Mutating an antibody Fv against co-chaperonin GroES

The target is co-chaperonin GroES from Peptoniphilaceae: MNLKPLEDKLVIKKIEKEETTKSGIVLPSSAKEESNMAEVIAIGKGILDDEKKKDEIQVGDKIIFSKYAGSELEVEDEKFTIIKFSDILAVIK

The starting Fv, numbered sequentially along each chain, is: VH: QVQLVQSGAEVRKPGASVKVSCKASGDGFSTSFLSWVRQAPGQGLEWMGGIKPKFGFANYAQAFQGRVTITANESTSTAYMELSSLRSEDTAIYYCARNDRKVGAMAYWGAGTLVTVSS VL: DIQMTQSPSTLSASIGDRVTITCRASEGISDRLAWYQQKPGKAPKLLIYKASSLLSGAPSRFSGSGSGTDFTLTISSLQPDDFATYYCQQLVSLPLTFGGGTKLEIK

Backbone model:
Amino acid sequence: MNLKPLEDKLVIKKIEKEETTKSGIVLPSSAKEESNMAEVIAIGKGILDDEKKKDEIQVGDKIIFSKYAGSELEVEDEKFTIIKFSDILAVIK
Amino acid sequence: QVQLVQSGAEVRKPGASVKVSCKASGDGFSTSFLSWVRQAPGQGLEWMGGIKPKFGFANYAQAFQGRVTITANESTSTAYMELSSLRSEDTAIYYCARNDRKVGAMAYWGAGTLVTVSS
Amino acid sequence: DIQMTQSPSTLSASIGDRVTITCRASEGISDRLAWYQQKPGKAPKLLIYKASSLLSGAPSRFSGSGSGTDFTLTISSLQPDDFATYYCQQLVSLPLTFGGGTKLEIK
Repeated sequence: MNLKPLEDKLVIKKIEKEETTKSGIVLPSSAKEESNMAEVIAIGKGILDDEKKKDEIQVGDKIIFSKYAGSELEVEDEKFTIIKFSDILAVIK
Repeated sequence: QVQLVQSGAEVRKPGASVKVSCKASGDGFSTSFLSWVRQAPGQGLEWMGGIKPKFGFANYAQAFQGRVTITANESTSTAYMELSSLRSEDTAIYYCARNDRKVGAMAYWGAGTLVTVSS
Repeated sequence: DIQMTQSPSTLSASIGDRVTITCRASEGISDRLAWYQQKPGKAPKLLIYKASSLLSGAPSRFSGSGSGTDFTLTISSLQPDDFATYYCQQLVSLPLTFGGGTKLEIK
């Protein structure tokens, strides 16, 4: 099931580092290094219909976004983040 | 200038795995979104998944989640698609296709790799 | 997932005809639609991007129109070289879904 971002929102997938100990114990999420880099998964209509914004990003782009921006959620065992267009700091071209 | 050269045809039995390669020439392999698209005989195009080789994580269509692995090697400019637990329904031509960011669409296509799954 | 519905699935037309192929998205995709041409035994070839922009080198008899959910590909005067199957694709969200295709047959 896909997420449909509303208005000027987009769905991103953060690039995260997951760390484990030598014994294979997975560290808690609070101990993992948070990334402010992500890939664009879906783009809202408010972005696509805005002449200034529509050509700035496309699905598959890597972006740098405001750290801790947006709302995280899990759909079908995958983690996604919903952010506003204004939370994007740069697109890695 | 951009060319995508795919590995040759494969024959497999049900339950096996297959790994198809796609070697890019020209600029932009690492920074361009590359997709795998399959086409069963007489059928339409089906997007399987894609990867931007720089930063290396792949995205998959739900129908292939758990059976497909897409990877890329930047030093050789080569992408790979591996499909496991093959069934006869997986008989298809498998294309790699590369996005051109300026046009925002799949501007470059490999010639396709026929994978035949038969007992 | 965004479903892309093409019609007709098969179209027969004569050389010189004006031909229209349609594509409908299950939700708004703005102008993020591409059209591809595929000839038998060949890989698809990009023809139109962003709904209406003709790729450099494509014949000028091809045009695209539409925005939102309803899109058309038009061939103003059908030529023998236009015998092919045509696919639309949305590019707003993963998975990047294709339409079912329209096979164009020339009579």

The effect of each mutation is inferred from modelling, so structures and outcomes alike are computed rather than measured.

1. Does VH K54W reduce the binder's affinity for the target? Prediction: yes, it reduces it. The lysine, in CDR-H2, only grazes target K62, whereas tryptophan rests against both K62 and I92. The added contact does not explain the setback, although a bulky ring may be awkward for this loop to accommodate. The starting design remains the parent sequence.

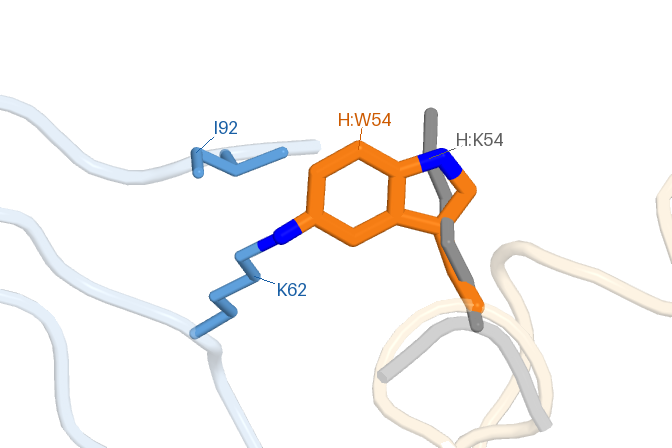
VH K54W beside target K62 and I92, with the old side chain in gray, the new one in orange and target residues in blue. These views use one predicted model apiece and draw its polar contacts as dashes; some don't hold up in repeat predictions, and the text doesn't count them.

2. Does the candidate with VH F33W and VL S93A hold on to the target more tightly? Prediction: seemingly yes. In CDR-H1, tryptophan keeps the phenylalanine's contact with target G60 and also reaches E39. In CDR-L3, alanine lies against target A42, as serine did. Elsewhere, VL D1 gains a hydrogen bond to the target's M1 backbone, and VH T31 leaves target K93. A broader ring or a better nonpolar match to A42 could help, but neither mutation can be credited alone. Both enter the parent sequence.

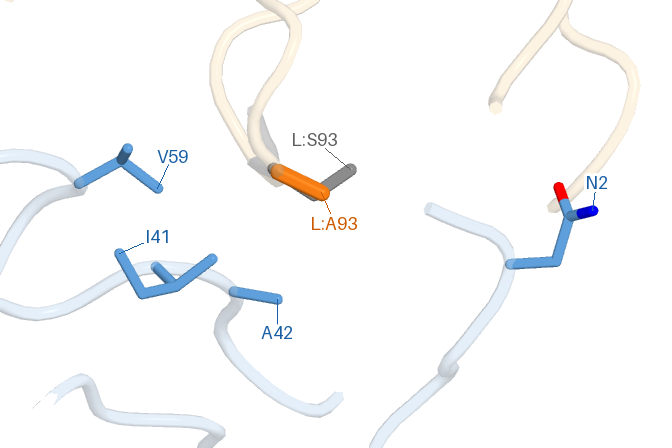
VL S93A near target N2, I41, A42 and V59.

3. Is VH R101Q a help, a hindrance or neither for binding? Prediction: a major hindrance. This CDR-H3 arginine forms a salt bridge with target D61, hydrogen-bonds to the E56 backbone and lies along Q58. Glutamine retains only the bond from its own backbone to Q58. The hydrogen bonds from VH K52 to target I92 and from VH N99 to target Q58 also disappear. A shorter, neutral side chain apparently cannot sustain this network, so R101 stays.

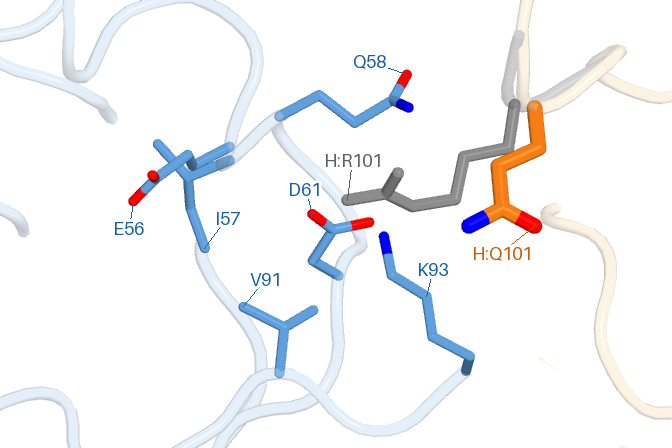
VH R101Q with target E56, Q58 and D61.

4. Does VH R101F weaken binding? Prediction: yes, greatly. The modelling yields no reliable placement for this candidate, so its contacts cannot be read. Phenylalanine has neither a charge nor a side-chain hydrogen-bond donor, which presumably leaves it unable to serve target D61 and the E56 backbone as arginine does. The parent sequence stands.

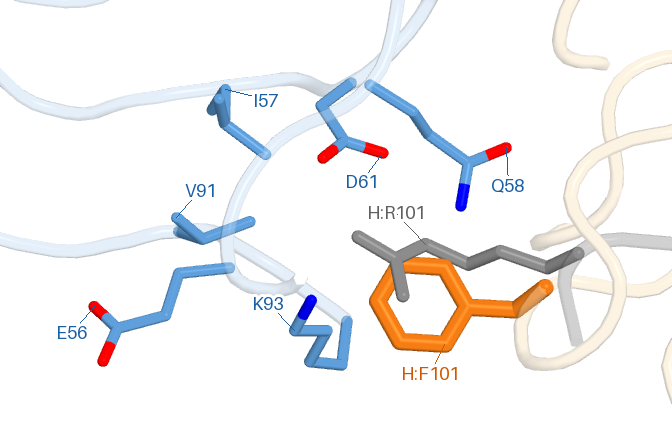
VH R101F with target E56, Q58 and D61.

5. Does the candidate with VH F57S and VH R101I grip the target more tightly? Prediction: seemingly not; its grip loosens sharply. In CDR-H2, F57 touches target K13, I15 and E39, while serine merely brushes E39. Isoleucine at VH 101 gives up the arginine's bonds and hardly reaches target Q58, and VH K52 and N99 again lose their hydrogen bonds. New links from VL S30 to the target's L48 backbone and from VL D31 to target K54 do not compensate. Losing R101 could be enough to explain this, leaving the cost of F57S unknown. Neither mutation is kept.

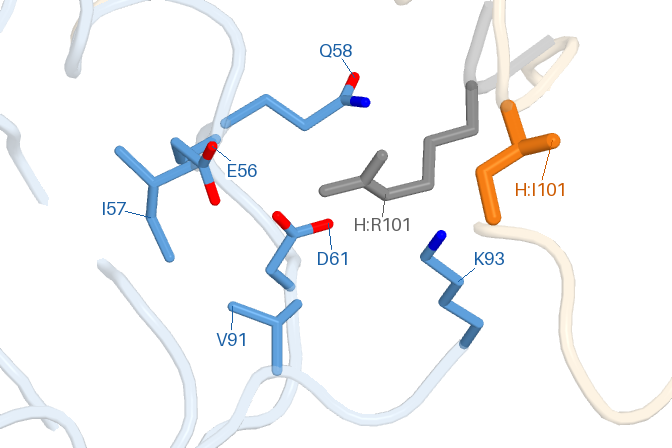
VH R101I with target E56, Q58 and D61.

6. What is the verdict on VH N99R for binding: a help, a hindrance or neither? Prediction: a help. The CDR-H3 asparagine offers a hydrogen bond to target Q58. Arginine preserves it, lies against Q58, bonds to the V59 backbone and forms a salt bridge with D61, although VH K52 loses touch with target K62. Length and positive charge seem to suit this patch, where both CDR-H3 arginines now engage D61. N99R joins the parent sequence.

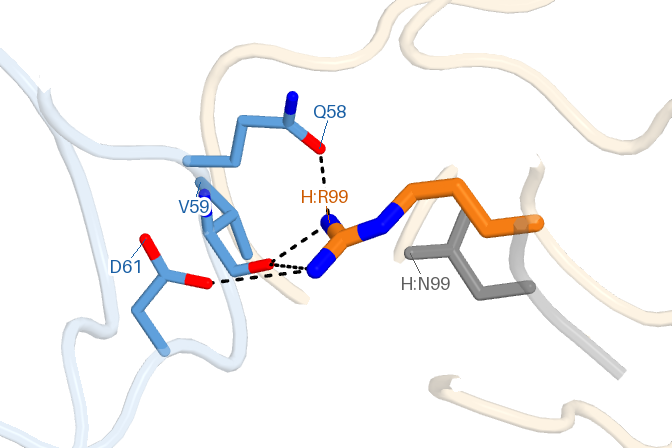
VH N99R with target Q58, V59 and D61.

7. Does VH R99E lower affinity for the target? Prediction: yes, by a large margin. Glutamate still hydrogen-bonds to target Q58, but the packing there, the bond to the V59 backbone and the D61 salt bridge are gone. VH K52 also releases target I92, while VH T31 and W33 pick up contacts with target K93 and E39. A negative charge is probably unwelcome so near D61. R99 is retained.

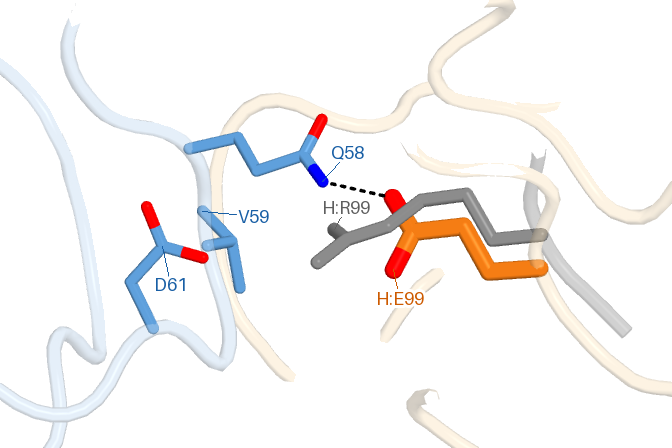
VH R99E with target Q58, V59 and D61.

8. Does the VH N59D candidate hold the target more firmly? Prediction: seemingly not; its grip stays similar. The CDR-H2 asparagine hydrogen-bonds to target E39, whereas aspartate puts a like charge next to it. Meanwhile, VH F57 gains contact with target K62. Either that offsets the repulsion, or the original bond contributes little. The parent sequence keeps N59.

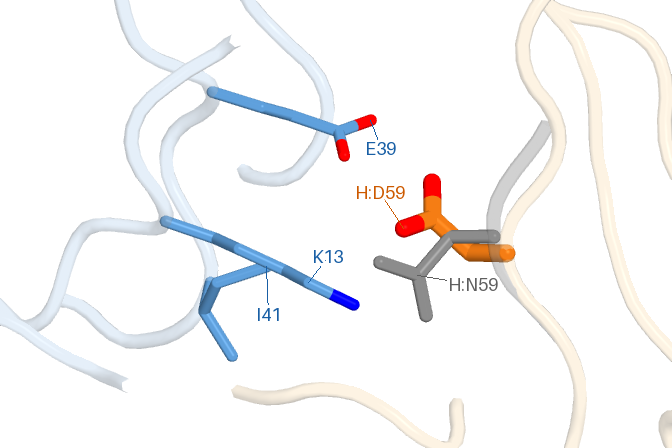
VH N59D with target K13, E39 and I41.

9. Does VH R101M help binding, hinder it or do neither? Prediction: it hinders it severely. Methionine is long and flexible like arginine, yet only the bond from its backbone to target Q58 survives. The D61 salt bridge, the bond to the E56 backbone and the packing against Q58 all go. Together with the other replacements here, this suggests that arginine's charged, hydrogen-bonding tip is what matters. R101 remains.

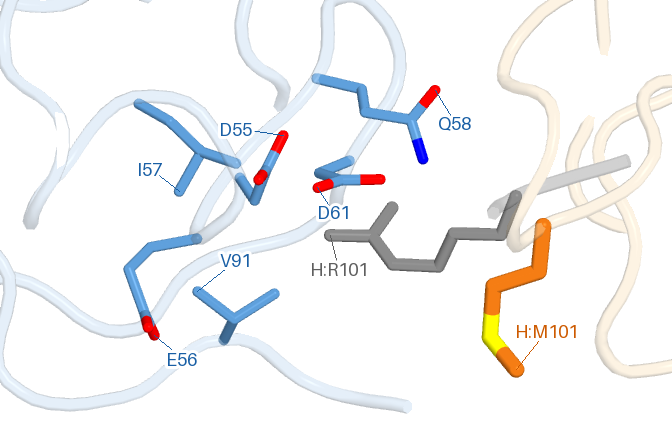
VH R101M with target E56, Q58 and D61.

10. Does VH K52Y reduce affinity? Prediction: yes, it does. Lysine and tyrosine at this CDR-H2 position both hydrogen-bond to the backbone of target I92, so the contacts do not account for the difference. Lysine's charge or flexibility may be useful beyond that bond. The mutation is dropped.

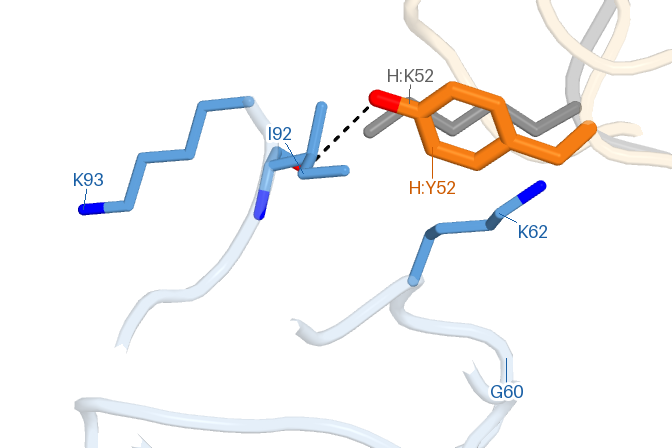
VH K52Y with target G60, K62, I92 and K93.

11. Does the VL S30L candidate cling to the target more tightly? Prediction: seemingly not; its hold is far weaker. The CDR-L1 serine sits against L48 and hydrogen-bonds to D49, both in a target helix. With leucine, no trustworthy binding arrangement emerges. Leucine cannot make the hydroxyl's bond and may be too large for the space. S30 stays.

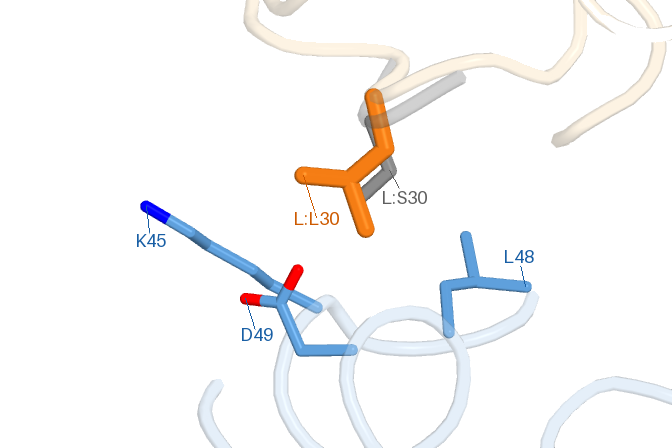
VL S30L with target K45, L48 and D49.

12. How does VH F57Y rate for binding: help, hindrance or neither? Prediction: neither, really. In the current parent sequence, the phenylalanine rests on target I15. Tyrosine contacts E39 and K62 instead, trading a hydrophobic neighbour for charged ones at no apparent net cost. Either aromatic ring seems acceptable, and F57 is retained.

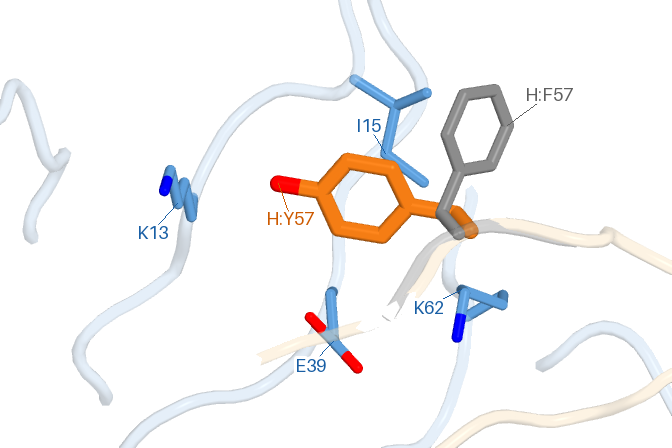
VH F57Y with target K13, I15, E39 and K62.

13. Do VH F57L and VL A93V together reduce affinity? Prediction: yes, they reduce it. Leucine still touches target I15, and valine still touches target A42, so the contacts offer no clear explanation. Leucine might cover less surface than the ring, or branched valine might crowd A42, but the two effects cannot be separated. Neither mutation is carried forward.

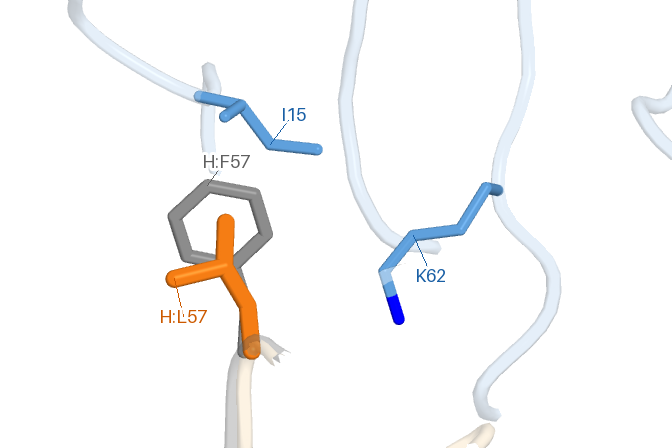
VH F57L with target I15 and K62.

14. Does the VL S30M candidate hold on more tightly? Prediction: seemingly not; its grip slackens greatly. Methionine spreads across target K45, L48 and D49 but forfeits serine's hydrogen bond to D49, and VL E27 loses contact with target K4. Both methionine and leucine fare badly here, which suggests that a small polar residue suits this helix better than extra hydrophobic surface. The parent sequence is unchanged.

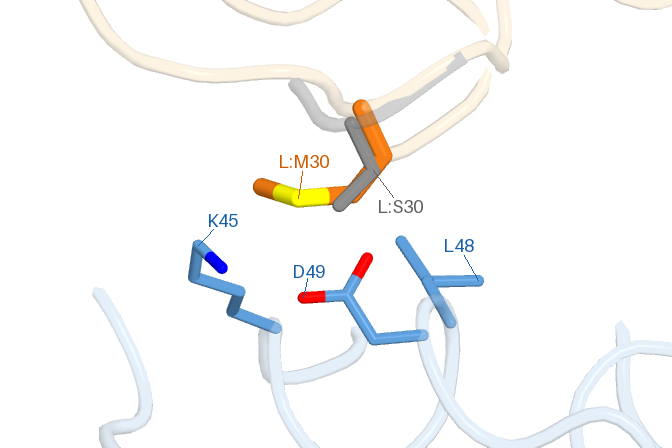
VL S30M with target K45, L48 and D49.

15. Is VL V92L a help, a hindrance or neither for binding? Prediction: a serious hindrance. The CDR-L3 valine touches target L48 while its backbone hydrogen-bonds to that of I43, in a target strand. Leucine contacts both residues but loses the backbone bond, and VL E27 parts from target K4. The longer side chain may push the two backbones out of alignment. V92 is kept.

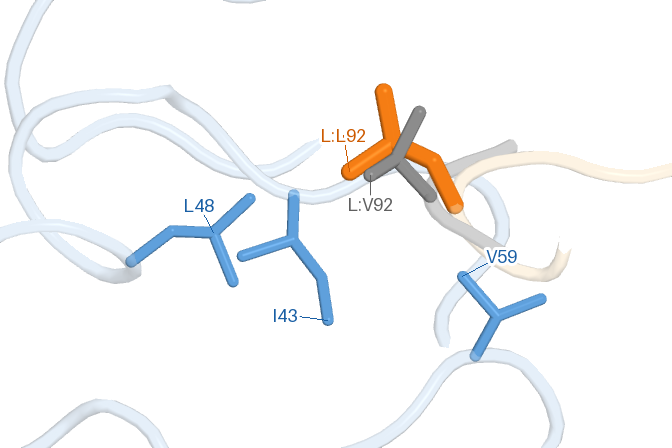
VL V92L with target I43, L48 and V59.

16. Does VH W33Y cost the binder affinity? Prediction: no, it leaves it about as it is. Tyrosine covers target G60 as tryptophan does, and glycine's lack of a side chain plausibly gives either ring room to approach. VH T31 regains contact with target K93, and VH K52 forms a salt bridge with target D61, without a net benefit. W33 stays in the parent sequence.

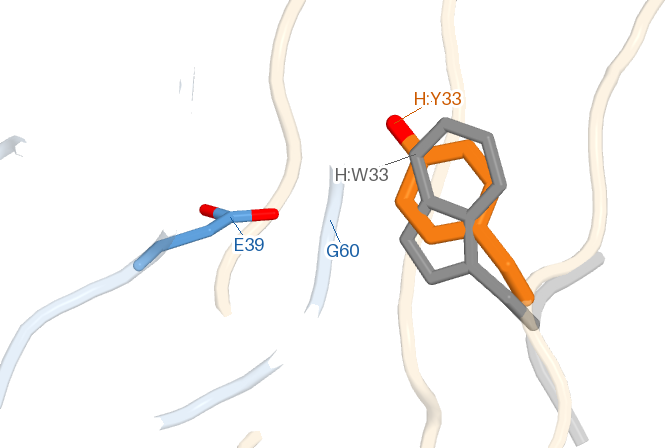
VH W33Y with target E39 and G60.

17. Does the VL L91G candidate hold on to the target more tightly? Prediction: seemingly yes. Both leucine and glycine at this CDR-L3 position make only marginal contact with target V59, so direct contacts do not explain the gain. Removing the side chain may relieve crowding or let the neighbouring loop residues settle against the target. L91G enters the parent sequence.

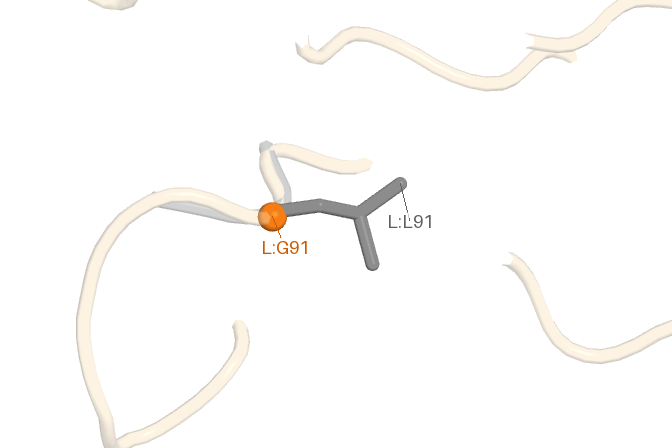
VL L91G, with no target residue close enough to be drawn.

The best design carries VH F33W and N99R with VL L91G and S93A. It is predicted to bind far better than the starting design, with a confidently modelled interface.

Its sequence is: VH: QVQLVQSGAEVRKPGASVKVSCKASGDGFSTSWLSWVRQAPGQGLEWMGGIKPKFGFANYAQAFQGRVTITANESTSTAYMELSSLRSEDTAIYYCARRDRKVGAMAYWGAGTLVTVSS VL: DIQMTQSPSTLSASIGDRVTITCRASEGISDRLAWYQQKPGKAPKLLIYKASSLLSGAPSRFSGSGSGTDFTLTISSLQPDDFATYYCQQGVALPLTFGGGTKLEIK

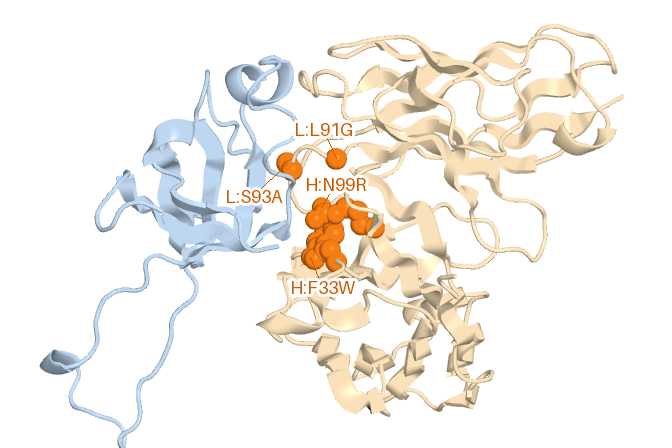
The whole final complex, with the target in pale blue, the binder in pale orange and side chains that differ from the start as orange spheres.

For this target, the predictions favor arginines at VH 99 and 101, supplying positive charge to target D61 and hydrogen bonds around E56, Q58 and V59. They also favor a close fit of CDR-L3 along the target's I41 to I43 strand, where VL V92 and L94 make backbone hydrogen bonds. Beside these, glycine is preferred to leucine at VL 91, and alanine at VL 93 is supported only jointly with VH W33. The target's L48 and D49 appear to want a small hydrogen-bonding residue, serine, at VL 30.

Tryptophan or tyrosine serves at VH 33, over target G60, and phenylalanine or tyrosine at VH 57. Lysine is favored over the aromatic residues tried at VH 52 and 54, while VH 59 tolerates asparagine or aspartate. VH F55, against target M37, K62 and I92, and VL R32 and K50, near target K54 and D55, also form part of the modelled interface, but their alternatives are untested.

Above all, the predictions argue against replacing VH R101 with a neutral residue, putting negative charge at VH 99, or placing larger hydrophobic side chains at VL 30 and 92. Extra contact is not enough when it comes at the expense of a well-placed hydrogen bond.